Biochemist: The target is an AraC family transcriptional regulator from Cyanophyceae, possibly just one domain of it, and the binder is a nanobody.

Target sequence: MKPKTIEKIYEARARLVAQLESPPSVLELAQQVGLCDRTLRRGFRELFGTSVIGYLTQQRLYQAKDLLSQGNYTVAEVANNVGYSHLGHFSAAFRKQFGVSPKQWMLSN

Starting nanobody: DVQLQASGGGSVQAGGSLRLSCVASQNLSPGDILGWYRQVPGSQRERVALIVDGYAFYAGSVEGRFTISRDNAKNSIYLQMNNLKPEDSAVYYCRAYDFPSYWGQGTQVTVSS

Predicted complex (target, then binder):
Amino acid sequence: MKPKTIEKIYEARARLVAQLESPPSVLELAQQVGLCDRTLRRGFRELFGTSVIGYLTQQRLYQAKDLLSQGNYTVAEVANNVGYSHLGHFSAAFRKQFGVSPKQWMLSN
Amino acid sequence: DVQLQASGGGSVQAGGSLRLSCVASQNLSPGDILGWYRQVPGSQRERVALIVDGYAFYAGSVEGRFTISRDNAKNSIYLQMNNLKPEDSAVYYCRAYDFPSYWGQGTQVTVSS
């Protein structure tokens, strides 16, 4: 992978993290950094070990875990804050990543 | 565990400046996700600045007034805050790593009109 391509993939990661609540599409993200979407997808797997959407999901779930630990929010408020419109989807993803439900995490923290 | 030490808070008149510092106990990697957050009592922490791979991002309320920077030699991140407003009064926290997250100790910023 060329050094300029590696730089653009790191910029794409930075842009994605800055926009977790309202992220660009994969195509929009590729356009923002001057890559075709195939190169962006390959670069994320090679450099970060996951898809663009997989990376977004991981970031949202770690942010949700931090918000739940603060104790000032309902599970629904946390889901909305990290960009989930469906509480059921959020809860399932959180359980898949961390092995416990968001409510159980909040209570045991 | 990585320890974070935030400093540079204090009291200042509106229109003034402050520079916050955050020193990590271990070397930070170039790929680390680093940022500054602030919290007013009764509210959630809000992100005011983020730096990732040398790219800086700001909340709209502070854009043009705040600058996040990184000094790899000193293992530190900074927040230069110019033209401070009473609305900027909060406890400021630094954060390192995206997986898992680490929070820094808070430093109080108080801006009087």

Where is the site?

Structural biologist: It is mostly helical, covering target residues from E7 to A18 and from Y55 to N81, with N72 and Y73 in a loop. Numbering runs sequentially along each chain, not by an antibody scheme. Every structure and outcome here is computed, and no binding has been measured.

Biochemist: Would D to A at position 53, with Y to L at position 55, hurt the nanobody's grip?

Structural biologist: Yes, predicted binding weakens greatly. In CDR2, D53 forms a salt bridge with target R13 and touches Y10, while the binder's Y55 lies against target E11 and A14. The mutant has no reliable placement, and losing either the charge or the ring could be responsible.

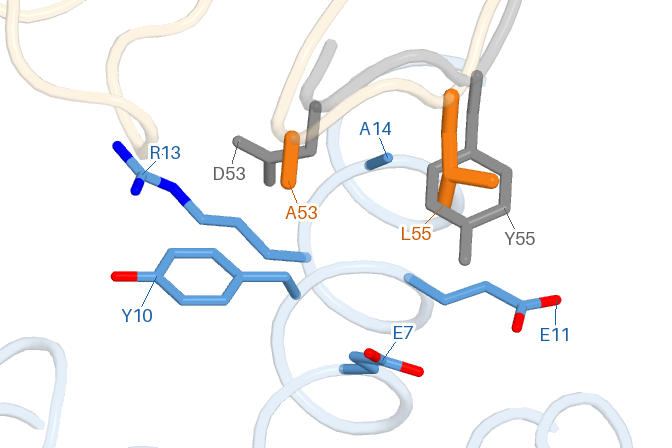
D to A at position 53 and Y to L at position 55 near target Y10, E11, R13 and A14, with old side chains gray, new ones orange and target residues blue. In every panel, a dashed line is a polar contact in that particular model; the text goes by what most predictions agree on, which may be fewer bonds.

Biochemist: Do D to I at position 32 and A to K at position 56 make it bind better?

Structural biologist: Yes, predicted binding rises sharply, and this mutant becomes the incumbent. Neither position, in CDR1 and CDR2 respectively, steadily touches the target before or after, and framework Q44 loses its hydrogen bond to target Y73. The contacts don't explain the gain.

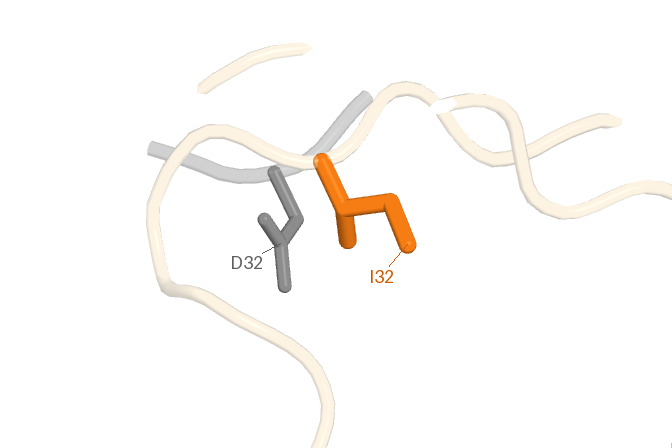
D to I at position 32, with no target residue close enough to draw.

Biochemist: Would K to T at position 56, with Y to F at position 97, be preferred over the incumbent?

Structural biologist: Yes, it is predicted to bind better, so both replacements carry forward. Position 56 still makes no steady contact. In CDR3, Y97 touches target Y62 and hydrogen bonds to the Q63 backbone, whereas F97 rests against Q59 and Y62. Binder S101 gains a hydrogen bond to target D66. A nonpolar ring may fit better, though neither replacement is isolated.

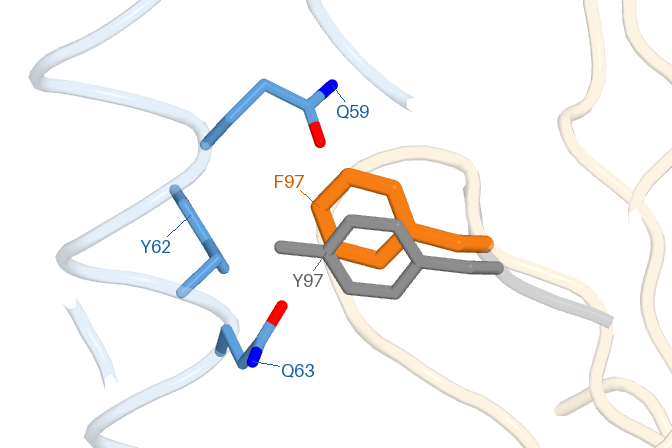
Y to F at position 97 beside target Q59, Y62 and Q63.

Biochemist: Is binding gained or reduced with G to N at position 31 and F to W at position 99?

Structural biologist: Reduced, in the prediction. Position 31 keeps its backbone hydrogen bond to target R13. CDR3's F99 nestles among target Y55, Q58, Q59 and Y62, but the larger tryptophan meets Y62, K65 and W105 instead, and binder W103 lets go of target D66. I suspect the displaced ring.

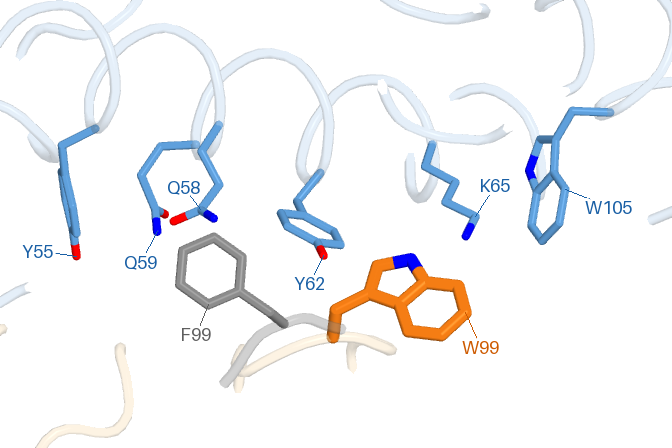
F to W at position 99 with target Y55, Q58, Q59, Y62, K65 and W105.

Biochemist: Does a mutant with G to W at position 31 and F to Y at position 97 lose or gain affinity?

Structural biologist: It loses a great deal of predicted affinity. W31 keeps the backbone bond and reaches target F48, while Y97 adds a hydrogen bond to the target's Q59 backbone. However, binder V52 replaces L50 against target V17, and S101 loses its bond to D66. The extra bulk or the hydroxyl may disturb the surrounding fit.

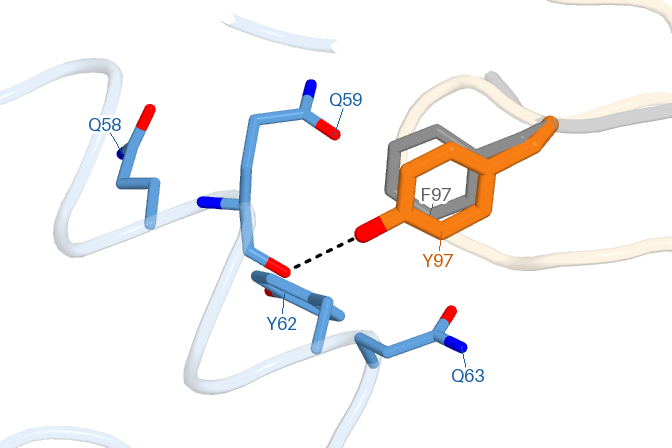
F to Y at position 97 near target Q58, Q59, Y62 and Q63.

Biochemist: Say what L to F at position 50 and F to R at position 57 do to the interaction.

Structural biologist: They loosen it greatly in the model, leaving no dependable pose. These CDR2 residues share a largely nonpolar patch, L50 covering target V17 and A18, and F57 covering A14, R15 and A18. Phenylalanine may crowd it, and arginine would bring positive charge near R15.

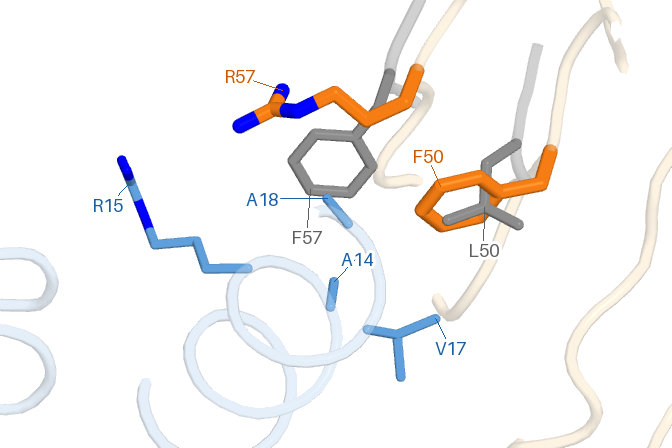
L to F at position 50 and F to R at position 57 by target A14, R15, V17 and A18.

Biochemist: Would Y to I at position 55, with F to L at position 99, hurt the grip?

Structural biologist: Yes, predicted binding is much weaker. I55 still touches target E11 and A14, but L99 keeps only Y62 from the phenylalanine's surroundings. Binder L50 also leaves target V17, and S101 loses its bond to D66. Leucine probably underfills that spot, although position 55 may contribute.

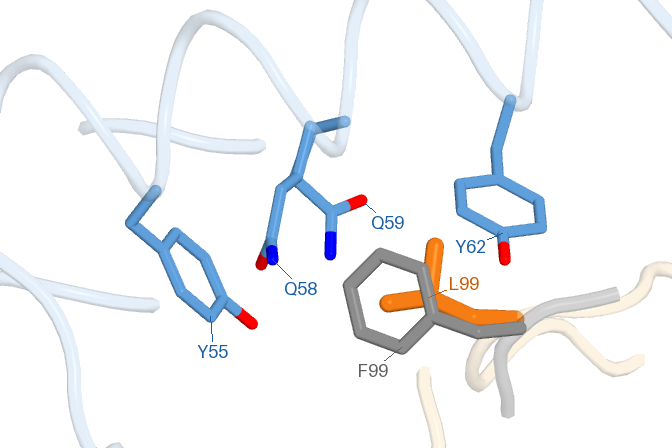
F to L at position 99 with target Y55, Q58, Q59 and Y62.

Biochemist: Do D to N at position 53 and F to L at position 97 improve binding?

Structural biologist: No, it is predicted to bind far worse, with no trustworthy pose. Asparagine resembles aspartate but cannot form the salt bridge to target R13, and leucine removes the ring lying against target Q59 and Y62. Either loss could matter.

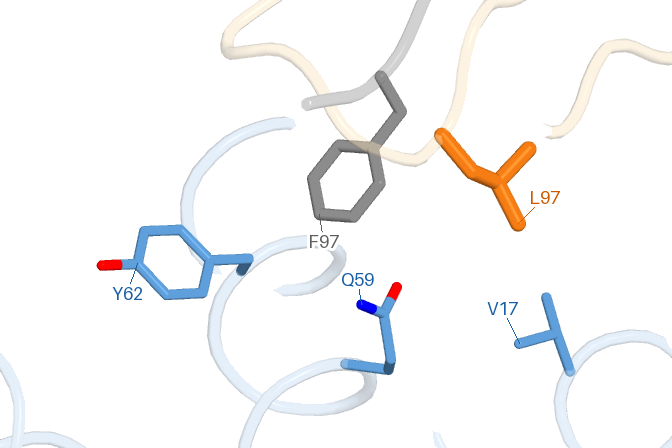
F to L at position 97 near target V17, Q59 and Y62.

Biochemist: Would I to D at position 32, with F to Y at position 97, be preferred?

Structural biologist: No, the incumbent is predicted to bind far better. Restored D32 makes no steady contact, and Y97 trades target Q59 and Y62 for V17. Binder Q44 regains its bond to target Y73, while S101 loses its bond to D66. This supports keeping I32 and F97 without separating their effects.

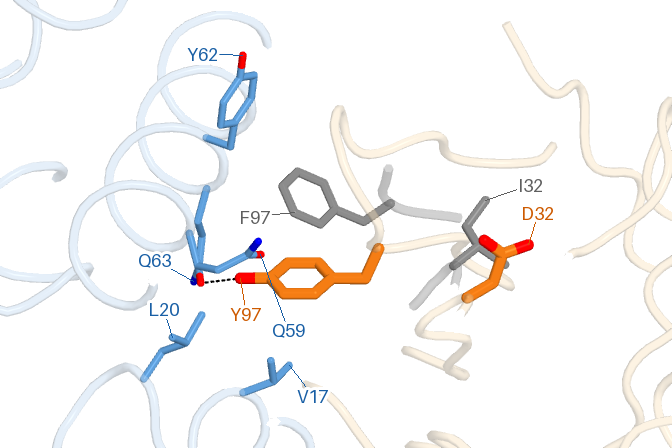
I to D at position 32 and F to Y at position 97, with target V17, L20, Q59, Y62 and Q63.

Biochemist: Is binding gained or reduced with I to L at position 33 and V to T at position 52?

Structural biologist: Neither; predicted binding is about the same, so the incumbent stays. The pose shifts, though. Position 33 spreads from target V17 onto R13 and A14, and position 52 moves from A14 to Y10. Framework Q39 and R47 find new polar partners, including target Q70 and E21, perhaps offsetting the loss of the D53 salt bridge and part of F57's packing.

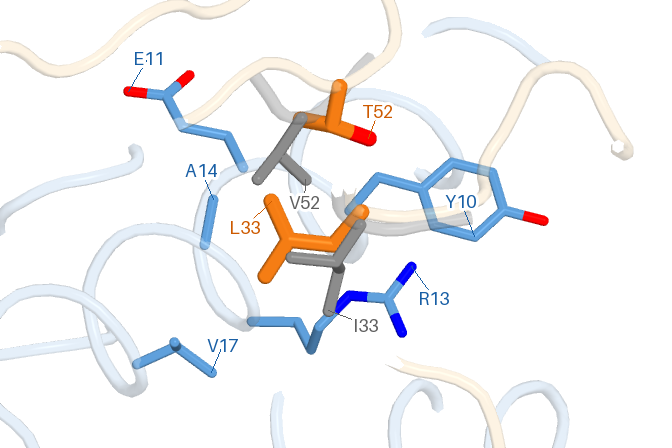
I to L at position 33 and V to T at position 52, with the old binder laid onto the new pose, near target Y10, R13, A14 and V17.

Biochemist: Is affinity lost or gained with F to Y at position 97 and S to R at position 101?

Structural biologist: The predicted loss is large. Y97 again sits against target V17. Where serine hydrogen bonds to target D66, arginine puts its positive charge near target K65, so repulsion is plausible. Still, every return to Y97 has fared badly, always alongside another replacement.

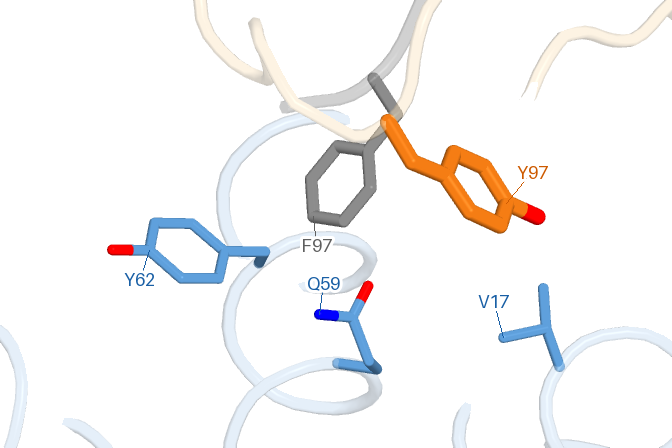
F to Y at position 97 among target V17, Q59 and Y62.

Biochemist: Say what V to Y at position 52 and S to Y at position 101 do.

Structural biologist: They loosen the predicted interaction greatly, and the binder cannot be placed with confidence. Both original residues are small, V52 against target A14 and S101 against target D66, so there may be no room for a ring at one or both.

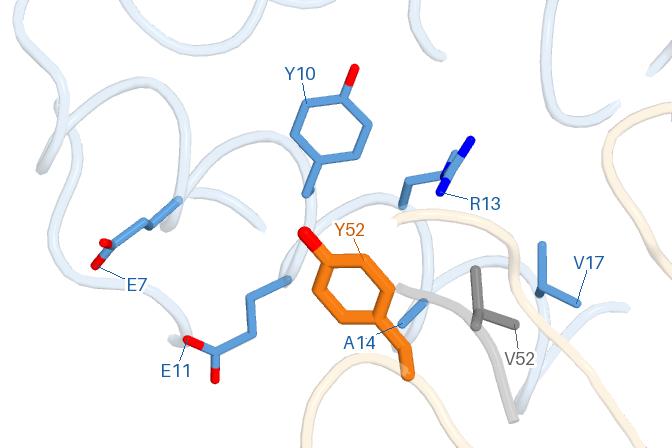
V to Y at position 52 near target Y10, E11, R13, A14 and V17.

Biochemist: Would G to D at position 31 alone hurt the grip?

Structural biologist: No, binding should hold steady by the prediction, and the incumbent stays. The hydrogen bond to target R13 comes from the binder's backbone, so it survives, and the new acid forms no salt bridge.

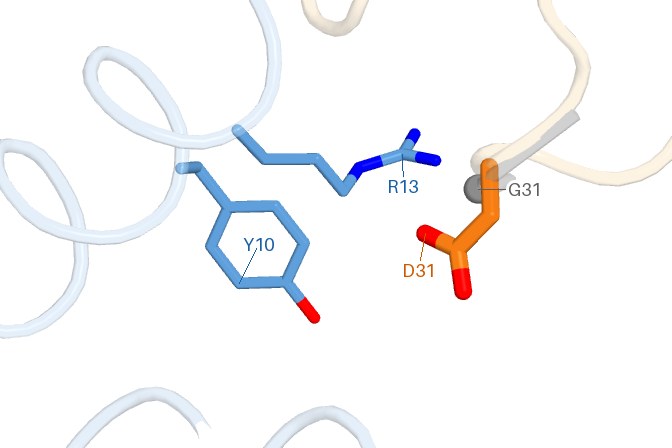
G to D at position 31 beside target Y10 and R13.

Biochemist: Do L to I at position 50 and F to G at position 57 make it bind better?

Structural biologist: No, predicted binding falls steeply, and no convincing pose emerges. Glycine removes the ring covering target A14, R15 and A18, while isoleucine changes the shape offered to V17 and A18. The patch is probably left poorly covered.

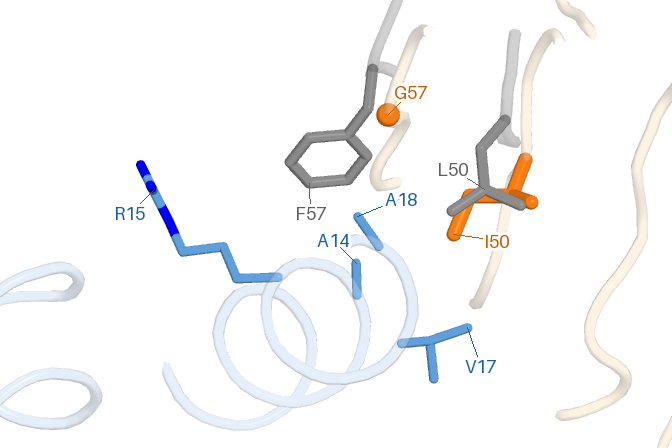
L to I at position 50 and F to G at position 57 by target A14, R15, V17 and A18.

Biochemist: Would L to M at position 50, with F to W at position 57, be preferred?

Structural biologist: No, the incumbent's predicted binding is far stronger. M50 keeps target V17 and A18 and adds A14, but W57 retains only A18. Binder Q44 gains a hydrogen bond to target N81. Both replacements are hydrophobic, which suggests that shape matters here too.

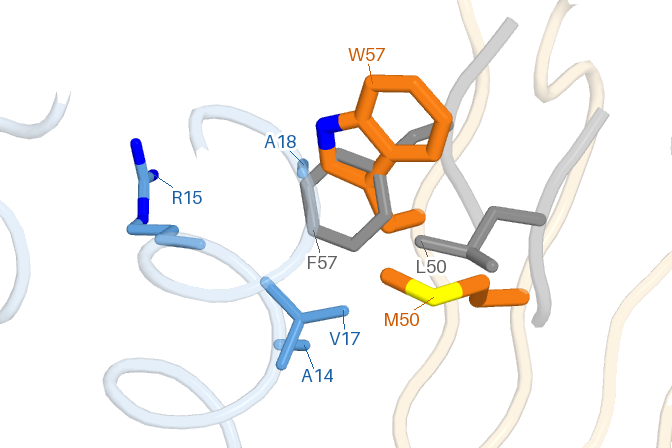
L to M at position 50 and F to W at position 57 by target A14, R15, V17 and A18.

Biochemist: Is binding gained or reduced with F to D at position 99?

Structural biologist: Greatly reduced, in the model. Aspartate keeps target Y62 and forms a salt bridge with K65, but abandons target Y55, Q58 and Q59, and binder S101 loses its bond to D66. The charge pair apparently cannot repay the lost aromatic packing.

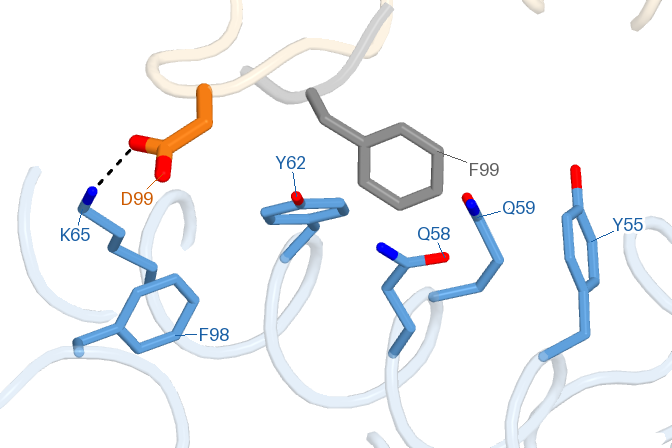
F to D at position 99 with target Y55, Q58, Q59, Y62 and K65.

Biochemist: Does P to E at position 100 lose or gain affinity?

Structural biologist: It gains predicted affinity and becomes the incumbent. Proline only grazes target Y62, whereas glutamate lies against it and forms a salt bridge with K65. CDR3 readjusts: F97 moves from target Y62 to V17, the D98 backbone bonds to Q59, and R95 and S101 lose their bonds to D66. The likely advantage is reaching K65 while keeping F99.

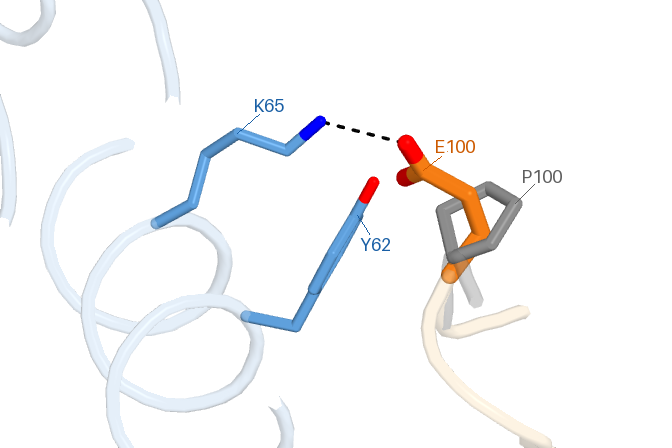
P to E at position 100 beside target Y62 and K65.

Biochemist: Say what L to G at position 50 does to the interaction.

Structural biologist: It loosens it greatly, by the prediction. Glycine gives up target V17 and A18, binder F57 slips off A14 and R15, and F97 leaves V17, although R95 regains its salt bridge to target D66. Leucine seems to support its neighbors' packing as well as its own.

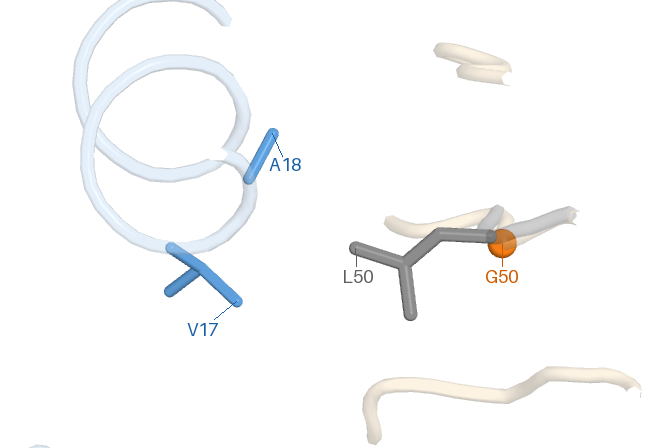
L to G at position 50 near target V17 and A18.

Biochemist: Which design is best overall?

Structural biologist: The one carrying I32, T56, F97 and E100. It is predicted to bind far better than the start, with a confidently modelled interface.

Final nanobody: DVQLQASGGGSVQAGGSLRLSCVASQNLSPGIILGWYRQVPGSQRERVALIVDGYTFYAGSVEGRFTISRDNAKNSIYLQMNNLKPEDSAVYYCRAFDFESYWGQGTQVTVSS

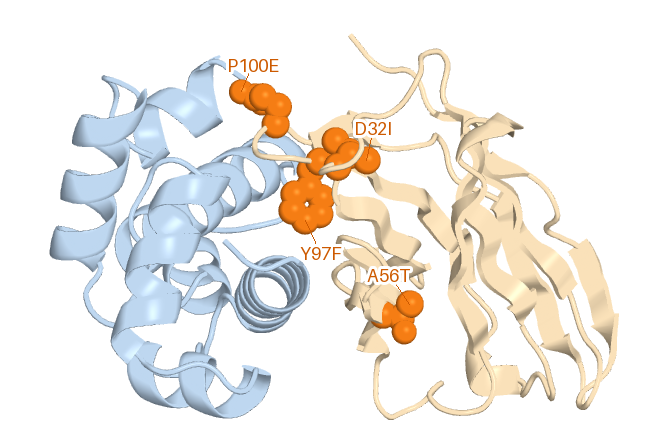
The whole final complex, with the target pale blue, the binder pale orange and side chains that differ from the start as orange spheres.

Biochemist: What does this target want from a binder?

Structural biologist: The predictions favor well-fitted hydrophobic side chains over target A14, V17 and A18, supplied by binder I33, L50, V52, F57 and F97. They also favor phenylalanine at position 99 among target Y55, Q58, Q59 and Y62, with glutamate at position 100 reaching K65. Single replacements support L50, F99 and E100 most directly.

Paired replacements suggest keeping the binder's acid at 53 for target R13, its tyrosine at 55 over E11 and A14, and a small polar residue at 101 beside D66. I32 is worth retaining, though no contact explains it, and position 31 works through its backbone.

The predictions discourage shrinking L50 or F99 and trading aromatic packing for a salt bridge. Less certainly, they discourage tyrosine at 97, bulkier rings at 52, 57 or 99, and positive charge near target R15 or K65.